# Mutating a nanobody against a Bacteroidota transcriptional repressor

The target is a transcriptional repressor from Bacteroidota, or possibly one domain of it: MSGQEKTKQYLRARKLKATPIRVELMQLFKDNGAALPYSDIQKNLSSYDRVTLYRTINALIDNGIVHKASTSGDEVYYALCSPECSNQCHHHEHIHFKCTKCNEVSCVQAQQSFEINIPGYQIDELSIEVKGMCKKCLV

The binder starts as this 116-residue nanobody: EVQLVESGGGLVQAGGSLGLSCSASGLTFSHYTMGWYRQAPGKQREFVARILSSGSTDYADTVKGRFTISRDNAKNTVYLQMNSLKPEDTAVYYCSSLLGYVFEYWGQGTLVTVSS

In silico complex, binder last:
Amino acid sequence: MSGQEKTKQYLRARKLKATPIRVELMQLFKDNGAALPYSDIQKNLSSYDRVTLYRTINALIDNGIVHKASTSGDEVYYALCSPECSNQCHHHEHIHFKCTKCNEVSCVQAQQSFEINIPGYQIDELSIEVKGMCKKCLV
Amino acid sequence: EVQLVESGGGLVQAGGSLGLSCSASGLTFSHYTMGWYRQAPGKQREFVARILSSGSTDYADTVKGRFTISRDNAKNTVYLQMNSLKPEDTAVYYCSSLLGYVFEYWGQGTLVTVSS
């Protein structure tokens, strides 16, 4: 079964219409594998205006298919929800690694969990951004 | 077309060791979570091990300390080294690949039989 066919089936099972833009956006994530900045999404889907792109991305977020990746800098990255990422993101241990050489953003797992407590404050979300060199760039 | 092809299955005596491999084609291997699942006769398919694109690993409790998953992105291959095998490890072992929740692929399976 092709990636397009898998995407259409997945969207329909979640009661989402498999519109061309939704299928194209999912294919873009498939082809890139890493978290994508909005600018890359816009460049690769340039036939669609910003409002249509924004609405499409948010529909996928609202349905648990895509999530905002926490990153340093001025641009939001988006990534497919996955077992690697969803459990971490939804349980306060969401770590995103940005490689300073290749600029890829990926979800990573720490060897050990850690706990942050701020006396007198309720922590609702913890998002951790790490910068360095990824395994590919260290060679 | 994505293909996952398992190899290395066979008959082994309890306490022995066996190495499985799975060759992947038609996908950007380094981006996928790779995994091993198994299905014994009359039972549901169960998780054995997975290795994330980051290299992090996760194992079912029943195989921790005995099985080791590894990957070689240059060869598009994932491995399962199985040590201290028990008769209850007898199953068809399936290779899997996953990107997100949507892009999931399976191999045909390879039979591992552990005799007492």
């Amino acid at each position: 079964m092709s990636g397009q066919e898998k995407t259409k089936q997945y969207l329909r099972a979640r009661k989402l219409k498999a519109t061309p833009i939704r299928v194209e956006l999912m294919q873009l994530f498939k082809d890139n594998g890493a978290a994508l900045p909005y600018s890359d999404i816009q460049k690769n889907l340039s036939s669609y205006d910003r409002v249509t792109l924004y609405r499409t991305i948010n529909a996928l977020i609202d349905n648990g298919i895509v999530h905002k990746a926490s990153t340093s800098g001025d641009e939001v990255y988006y990534a497919l929800c996955s077992p690697e990422c969803s459990n971490q993101c939804h349980h306060h241990e969401h770590i995103h690694f940005k490689c300073t050489k290749c600029n890829e953003v990926s979800c990573v797992q720490a060897q050990q969990s850690f706990e942050i407590n701020i006396p007198g404050y309720q922590i609702d979300e913890l998002s951790i951004e790490v910068k360095g060199m990824c395994k590919k760039c260290l060679v | 077309e994505v293909q996952l092809v398992e190899s290395g299955g066979g008959l082994v005596q309890a306490g022995g060791s066996l190495g499985l491999s799975c060759s992947a084609s038609g996908l950007t291997f380094s981006h996928y979570t790779m995994g091993w699942y198994r299905q014994a006769p009359g039972k549901q398919r169960e998780f054995v091990a997975r290795i994330l694109s980051s290299g992090s690993t996760d194992y079912a409790d029943t195989v921790k300390g005995r099985f080791t998953i590894s990957r070689d992105n240059a060869k598009n291959t994932v491995y399962l080294q199985m040590n201290s095998l028990k008769p209850e490890d007898t199953a068809v072992y399936y290779c899997s690949s996953l990107l997100g929740y949507v892009f999931e692929y399976w191999g045909q399976g390879t039979l591992v039989t552990v005799s007492s």

The site combines helical target residues, including Lys6, Tyr10, Met26 and Lys30, with loops around Gly33 and from Cys81 to Glu84. The nanobody's third binding loop, CDR3, lies against those helical residues and the target's Leu80 to Pro83. CDR1 meets the target's Asn32 and Gly33, and both CDR1 and CDR2 hydrogen-bond to its Glu84. Numbering is sequential along each chain, with no antibody scheme.

Every structure and outcome here is computed, and none has been checked by experiment. Each round mutates the template, meaning the best nanobody so far.

1. Valine 102 to phenylalanine lowers predicted affinity. Val102 sits against the target's Lys6, Tyr10 and Met26, whereas the mutant cannot be placed with confidence. The space probably suits a small branched side chain better than a ring.

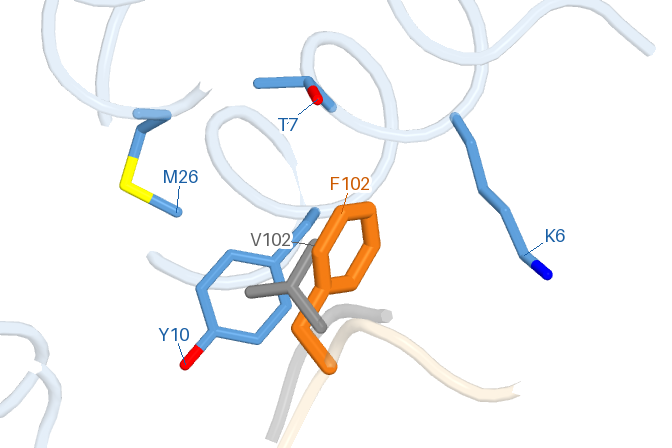
Valine 102 to phenylalanine, with the old side chain gray, the new one orange, and target residues including Lys6, Tyr10 and Met26 blue. In every panel, a dashed line is a polar contact in that particular model; the text counts only contacts that most of the models share.

2. Tyrosine 101 to glutamate comes out behind in the prediction. The tyrosine rests on the target's Tyr10 and Cys81 to Pro83, and no reliable complex emerges with glutamate. A charged carboxylate is likely a poor substitute for a broad ring there.

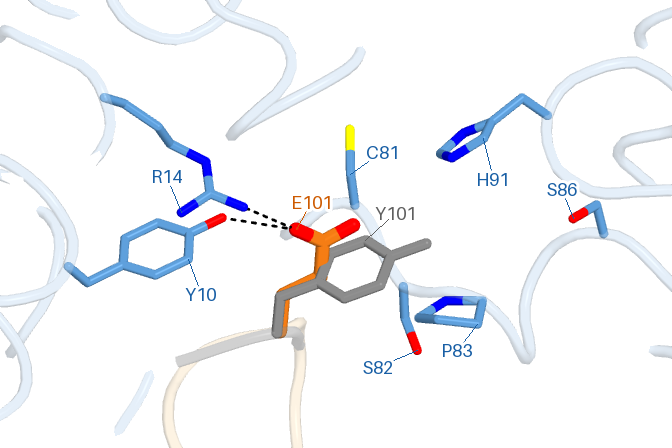
Tyrosine 101 to glutamate, with target Tyr10 and Cys81 to Pro83.

3. Leucine 98 to histidine, together with valine 102 to tryptophan, is predicted to be very damaging. Leu98 touches the target's Pro83, and the double mutant's placement is uncertain. Crowding at 102 would fit round 1, but the histidine may also contribute.

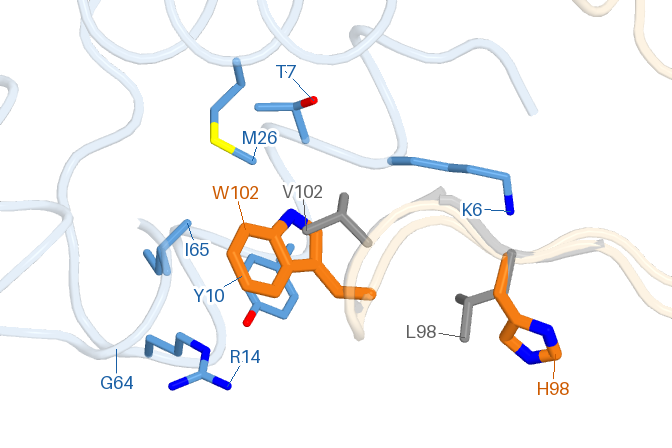
Leucine 98 to histidine and valine 102 to tryptophan, overlaid on the template's pose near target Lys6, Tyr10 and Met26.

4. With glycine 26 to aspartate and histidine 31 to tyrosine, predicted affinity rises. Binder position 26 makes no lasting contact before or after. His31 lay against the target's Asn32 and Gly33, hydrogen-bonding to the Asn32 backbone. Tyr31 loses that bond but also reaches the target's Ala34 and Glu104, hydrogen-bonding to the latter. Its longer reach is a plausible explanation, although neither mutation is tested alone. Both enter the template.

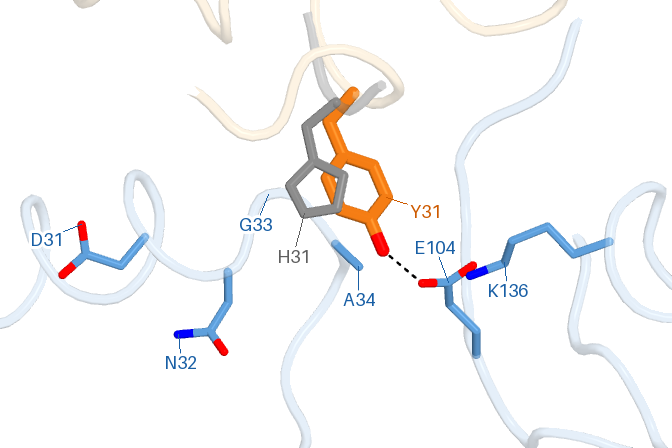
Histidine 31 to tyrosine, with target Asn32, Gly33, Ala34 and Glu104.

5. Leucine 52 to arginine is predicted to weaken binding greatly. Leu52 leans on the target's Glu84, so a positive charge might seem attractive, yet the mutant finds no dependable binding position. A nearby opposite charge does not guarantee a salt bridge.

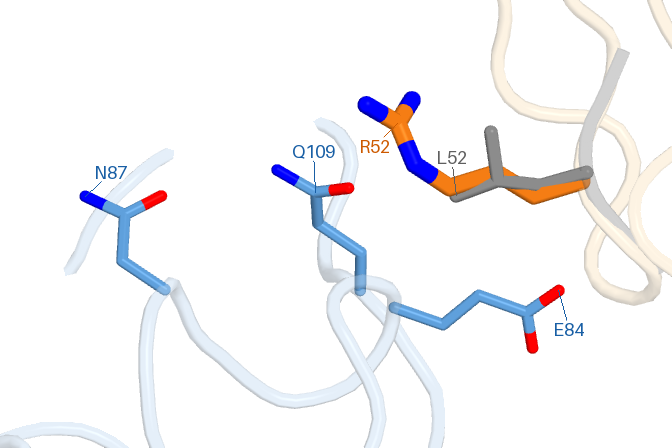
Leucine 52 to arginine, with target Glu84, Asn87 and Gln109.

6. Serine 53 to asparagine plus tyrosine 105 to alanine ranks far lower. Ser53 hydrogen-bonds to the target's Glu84 through both backbone and side chain, while Tyr105 covers the target's Lys6 and Lys30. The new complex is uncertain, and disturbing either patch could be responsible.

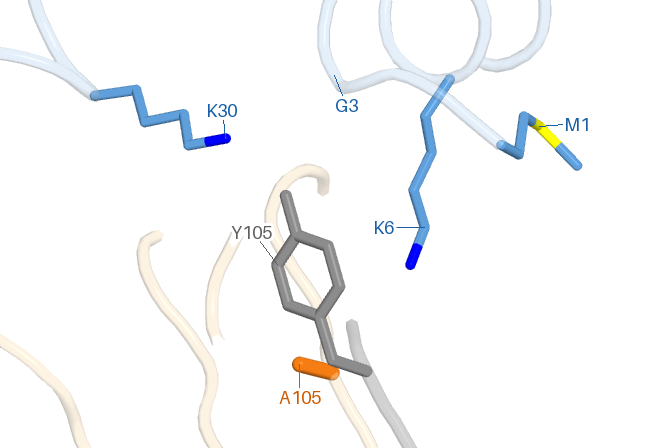
Tyrosine 105 to alanine, with target Gly3, Lys6 and Lys30.

7. Leucine 52 to tryptophan is predicted to be tolerated, ranking about level. The larger ring keeps contact with the target's Glu84 and adds its Pro83. The binder's Ser54 gains a backbone hydrogen bond to Glu84 as its Thr33 loses a bond to the same residue, so the changes may cancel. The template keeps leucine.

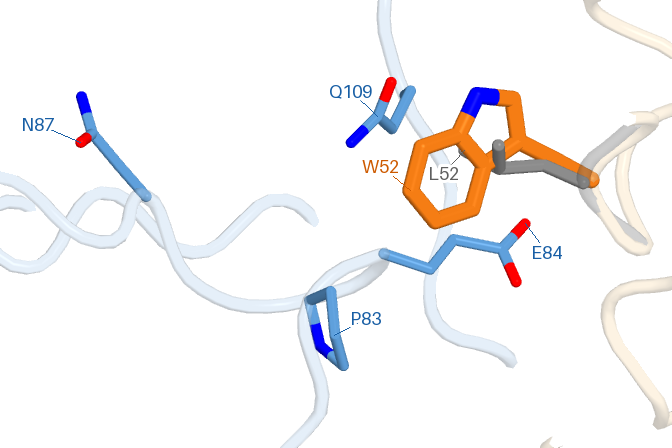
Leucine 52 to tryptophan, with target Pro83 and Glu84.

8. When threonine 33 to isoleucine accompanies glycine 100 to glutamate, predicted affinity falls steeply. Isoleucine lacks the hydroxyl that Thr33 offers the target's Glu84, and glutamate adds bulk where Gly100 only grazes the target's Leu80 to Pro83. No clear pose results, and the two effects cannot be separated.

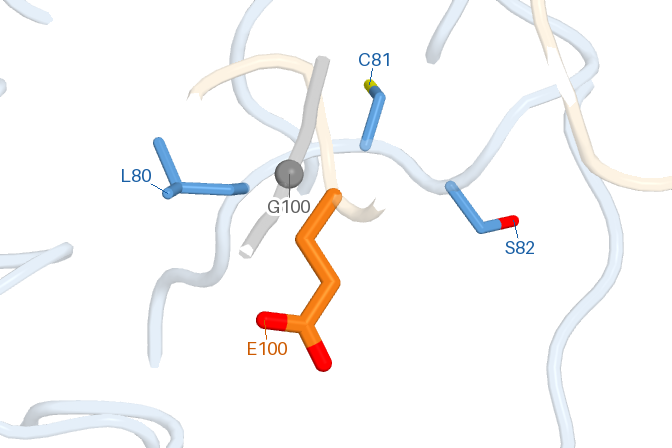
Glycine 100 to glutamate, with target Leu80, Cys81 and Ser82.

9. Glycine 100 to asparagine, alone, comes out far behind in the prediction. Even this neutral replacement leaves the docking unresolved. Since glycine hardly touches the target, its value may lie in its small size or in a backbone turn that other residues adopt poorly.

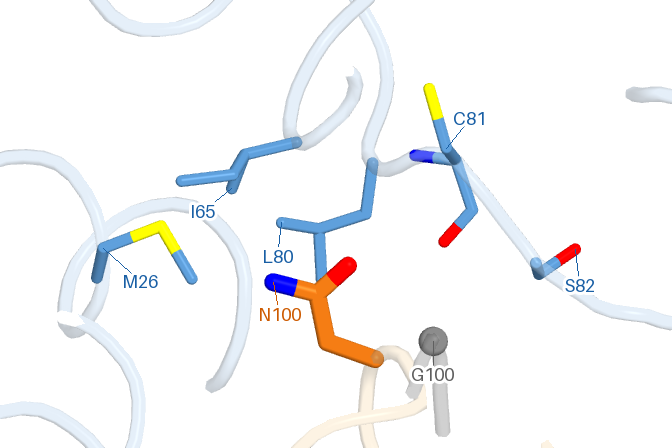
Glycine 100 to asparagine, overlaid on the template's pose near target Leu80 to Ser82.

10. Phenylalanine 103 to leucine is predicted to be highly damaging. The ring spans the target's Gly3, Met26, Lys30 and Leu80, and the leucine variant has no convincing fit. Hydrophobicity alone seems insufficient without the ring's size and flat shape.

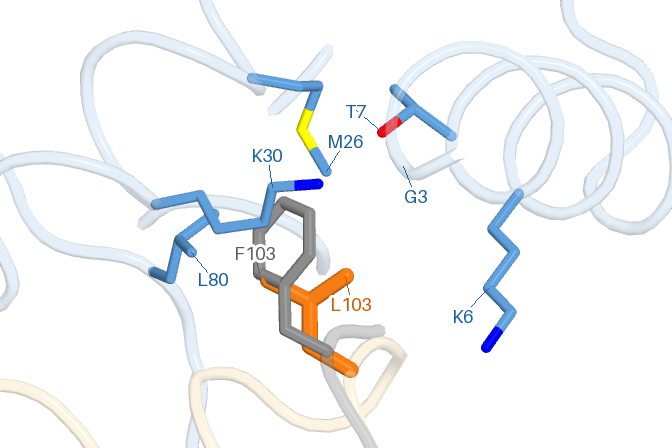
Phenylalanine 103 to leucine, with target Gly3, Met26, Lys30 and Leu80.

11. Tyrosine 105 to isoleucine sharply lowers predicted affinity. Tyr105 lies against the target's Lys6 and Lys30, while the mutant's position is poorly defined. An aromatic face may suit the long lysine side chains better than a branched aliphatic one, which would also fit round 6.

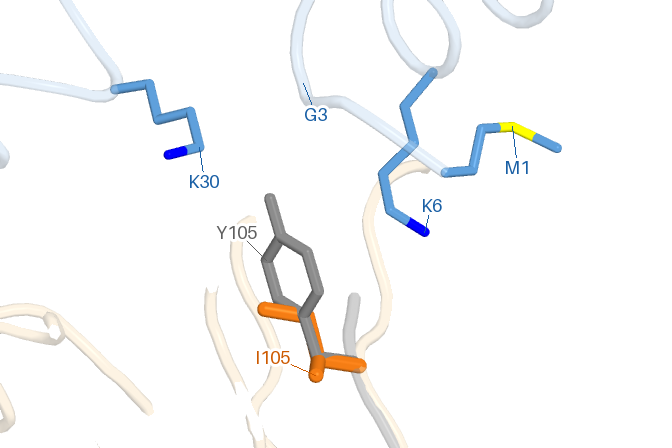
Tyrosine 105 to isoleucine, overlaid on the template's pose near target Lys6 and Lys30.

12. Leucine 52 to histidine ranks lower. Histidine keeps the contact with the target's Glu84 and adds a hydrogen bond to it. However, the binder's Tyr31 loses its contact with target Ala34 and its bond to target Glu104. The local gain may be outweighed by these losses elsewhere.

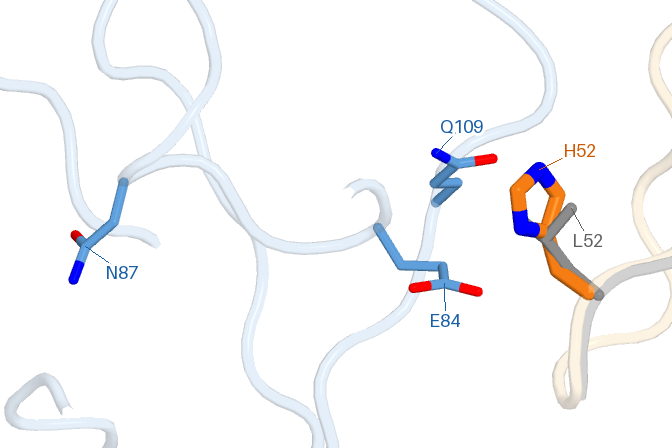
Leucine 52 to histidine, with target Glu84, Asn87 and Gln109.

13. Valine 102 to phenylalanine, repeated on the round 4 template, is predicted to weaken binding severely. Valine's fit against the target's Lys6, Tyr10 and Met26 again gives way to an uncertain complex. The CDR1 mutations apparently do nothing to make room for a ring here.

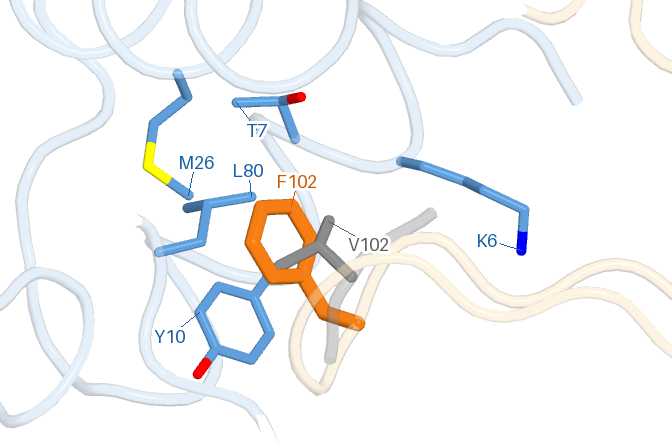
Valine 102 to phenylalanine, with target Lys6, Tyr10, Met26 and Leu80.

14. Tyrosine 32 to tryptophan is predicted to strengthen binding. Tyr32 only brushes the target's Lys30 and Glu84, whereas the larger indole settles against Lys30, plausibly covering more of its side chain. The binder's Glu1 gains a salt bridge to that lysine and a hydrogen bond to the target's Gly3 backbone. Binder Leu99 now reaches target Leu80, though binder Tyr31 leaves target Asn32. Trp32 joins the template.

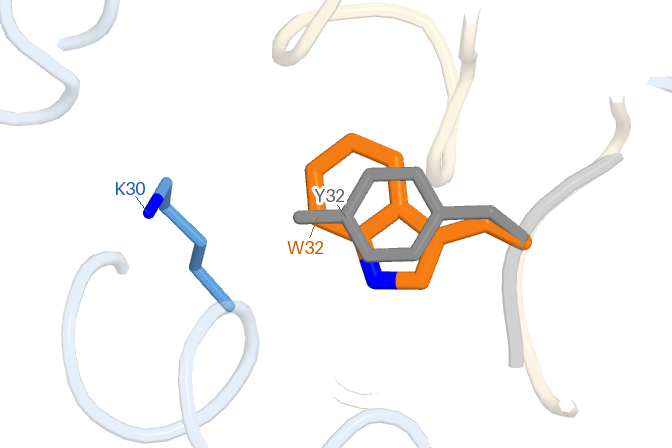
Tyrosine 32 to tryptophan, with target Lys30.

15. Tyrosine 31 to tryptophan with leucine 98 to tyrosine ranks much lower. Tryptophan lacks the hydroxyl that Tyr31 presents to the target's Glu104, and tyrosine adds bulk where Leu98 now scarcely meets the target's Pro83. With no trustworthy structure for the pair, either could be at fault.

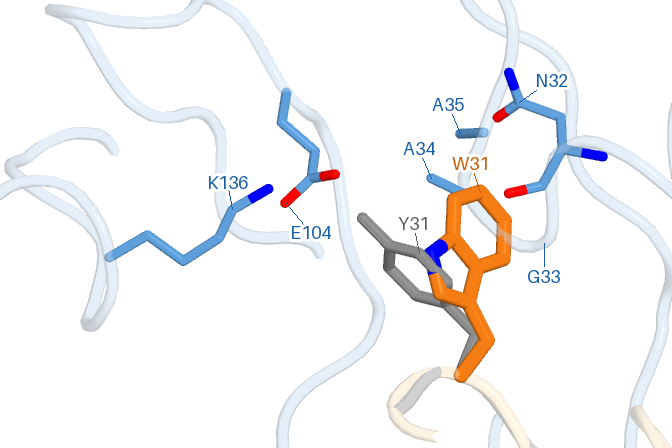
Tyrosine 31 to tryptophan, overlaid on the template's pose near target Gly33, Ala34 and Glu104.

16. Leucine 52 to threonine and leucine 99 to tyrosine together bring a large fall in predicted affinity. Leu52 contacts the target's Glu84, and Leu99 nestles among its Lys30, Gly33 and Leu80. The mutant does not dock reliably, perhaps from lost packing at 52, crowding at 99, or both.

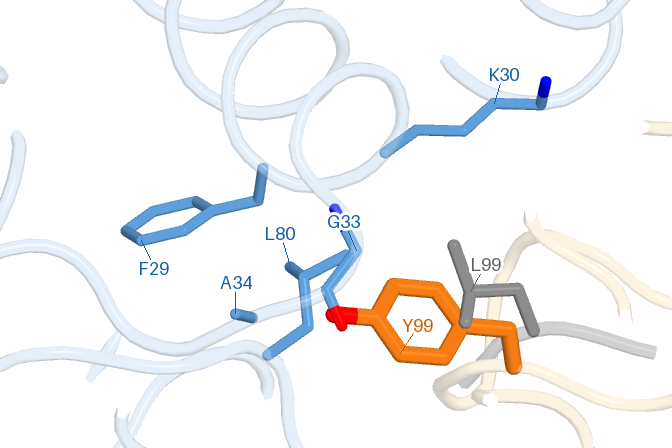
Leucine 99 to tyrosine, with target Lys30, Gly33 and Leu80.

17. Tyrosine 101 to phenylalanine comes out far behind in the prediction. Phenylalanine still rests on the target's Tyr10 and Cys81 to Pro83, so the contacts do not explain the drop. The hydroxyl, the only chemical difference, appears to matter nonetheless.

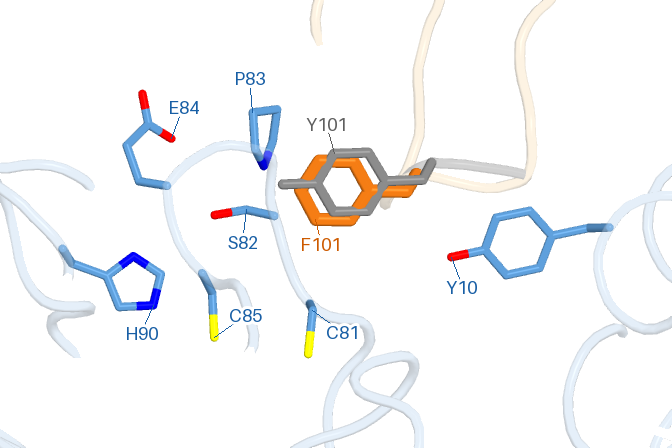
Tyrosine 101 to phenylalanine, with target Tyr10, Cys81 to Cys85, and His90.

18. Phenylalanine 103 to glutamate is predicted to be severely damaging. It puts a charge where the ring met the target's Gly3, Met26, Lys30 and Leu80, and no credible pose remains. Burying a carboxylate beside methionine and leucine probably costs more than the lysine could repay.

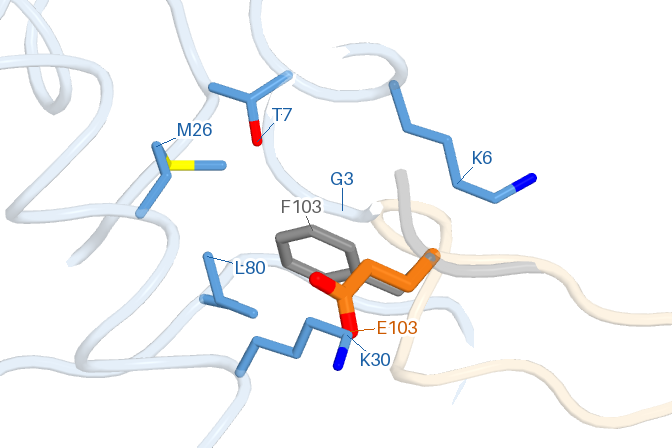
Phenylalanine 103 to glutamate, overlaid on the template's pose near target Met26, Lys30 and Leu80.

The best design is the round 14 template, carrying glycine 26 to aspartate, histidine 31 to tyrosine and tyrosine 32 to tryptophan. It ranks far higher than the start, and its predicted interface is moderately confident.

Final sequence: EVQLVESGGGLVQAGGSLGLSCSASDLTFSYWTMGWYRQAPGKQREFVARILSSGSTDYADTVKGRFTISRDNAKNTVYLQMNSLKPEDTAVYYCSSLLGYVFEYWGQGTLVTVSS

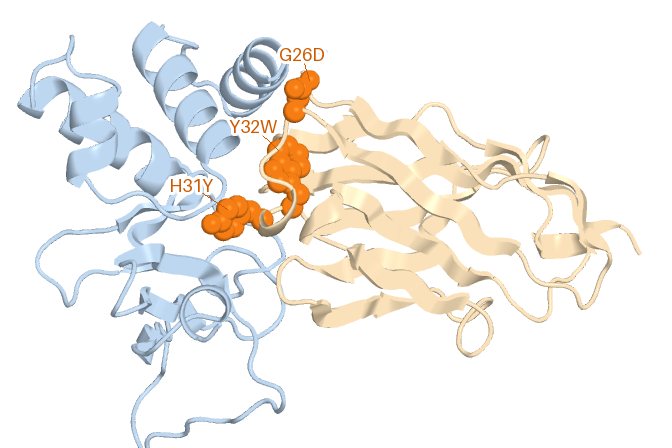
The final complex, with the target pale blue, the binder pale orange, and side chains that differ from the start as orange spheres.

Against this target, the predictions favor preserving CDR3. That means glycine at 100, tyrosine with its hydroxyl at 101, compact valine at 102, phenylalanine at 103 against the target's Met26 and Leu80, and tyrosine at 105 across its Lys6 and Lys30. The binder's Leu99 also sits in the interface, though it is never mutated alone.

The predicted gains come from CDR1: tryptophan at 32 against the target's Lys30 and, introduced alongside Asp26, tyrosine at 31 reaching the target's Glu104. Near the target's Glu84, the favored design keeps a hydrogen-bonding threonine at 33, and position 52 accepts leucine or tryptophan. The predictions argue against arginine or histidine at 52, a side chain at 100, rings at 102, negative charge at 101 or 103, and aliphatic replacements for the rings at 103 and 105.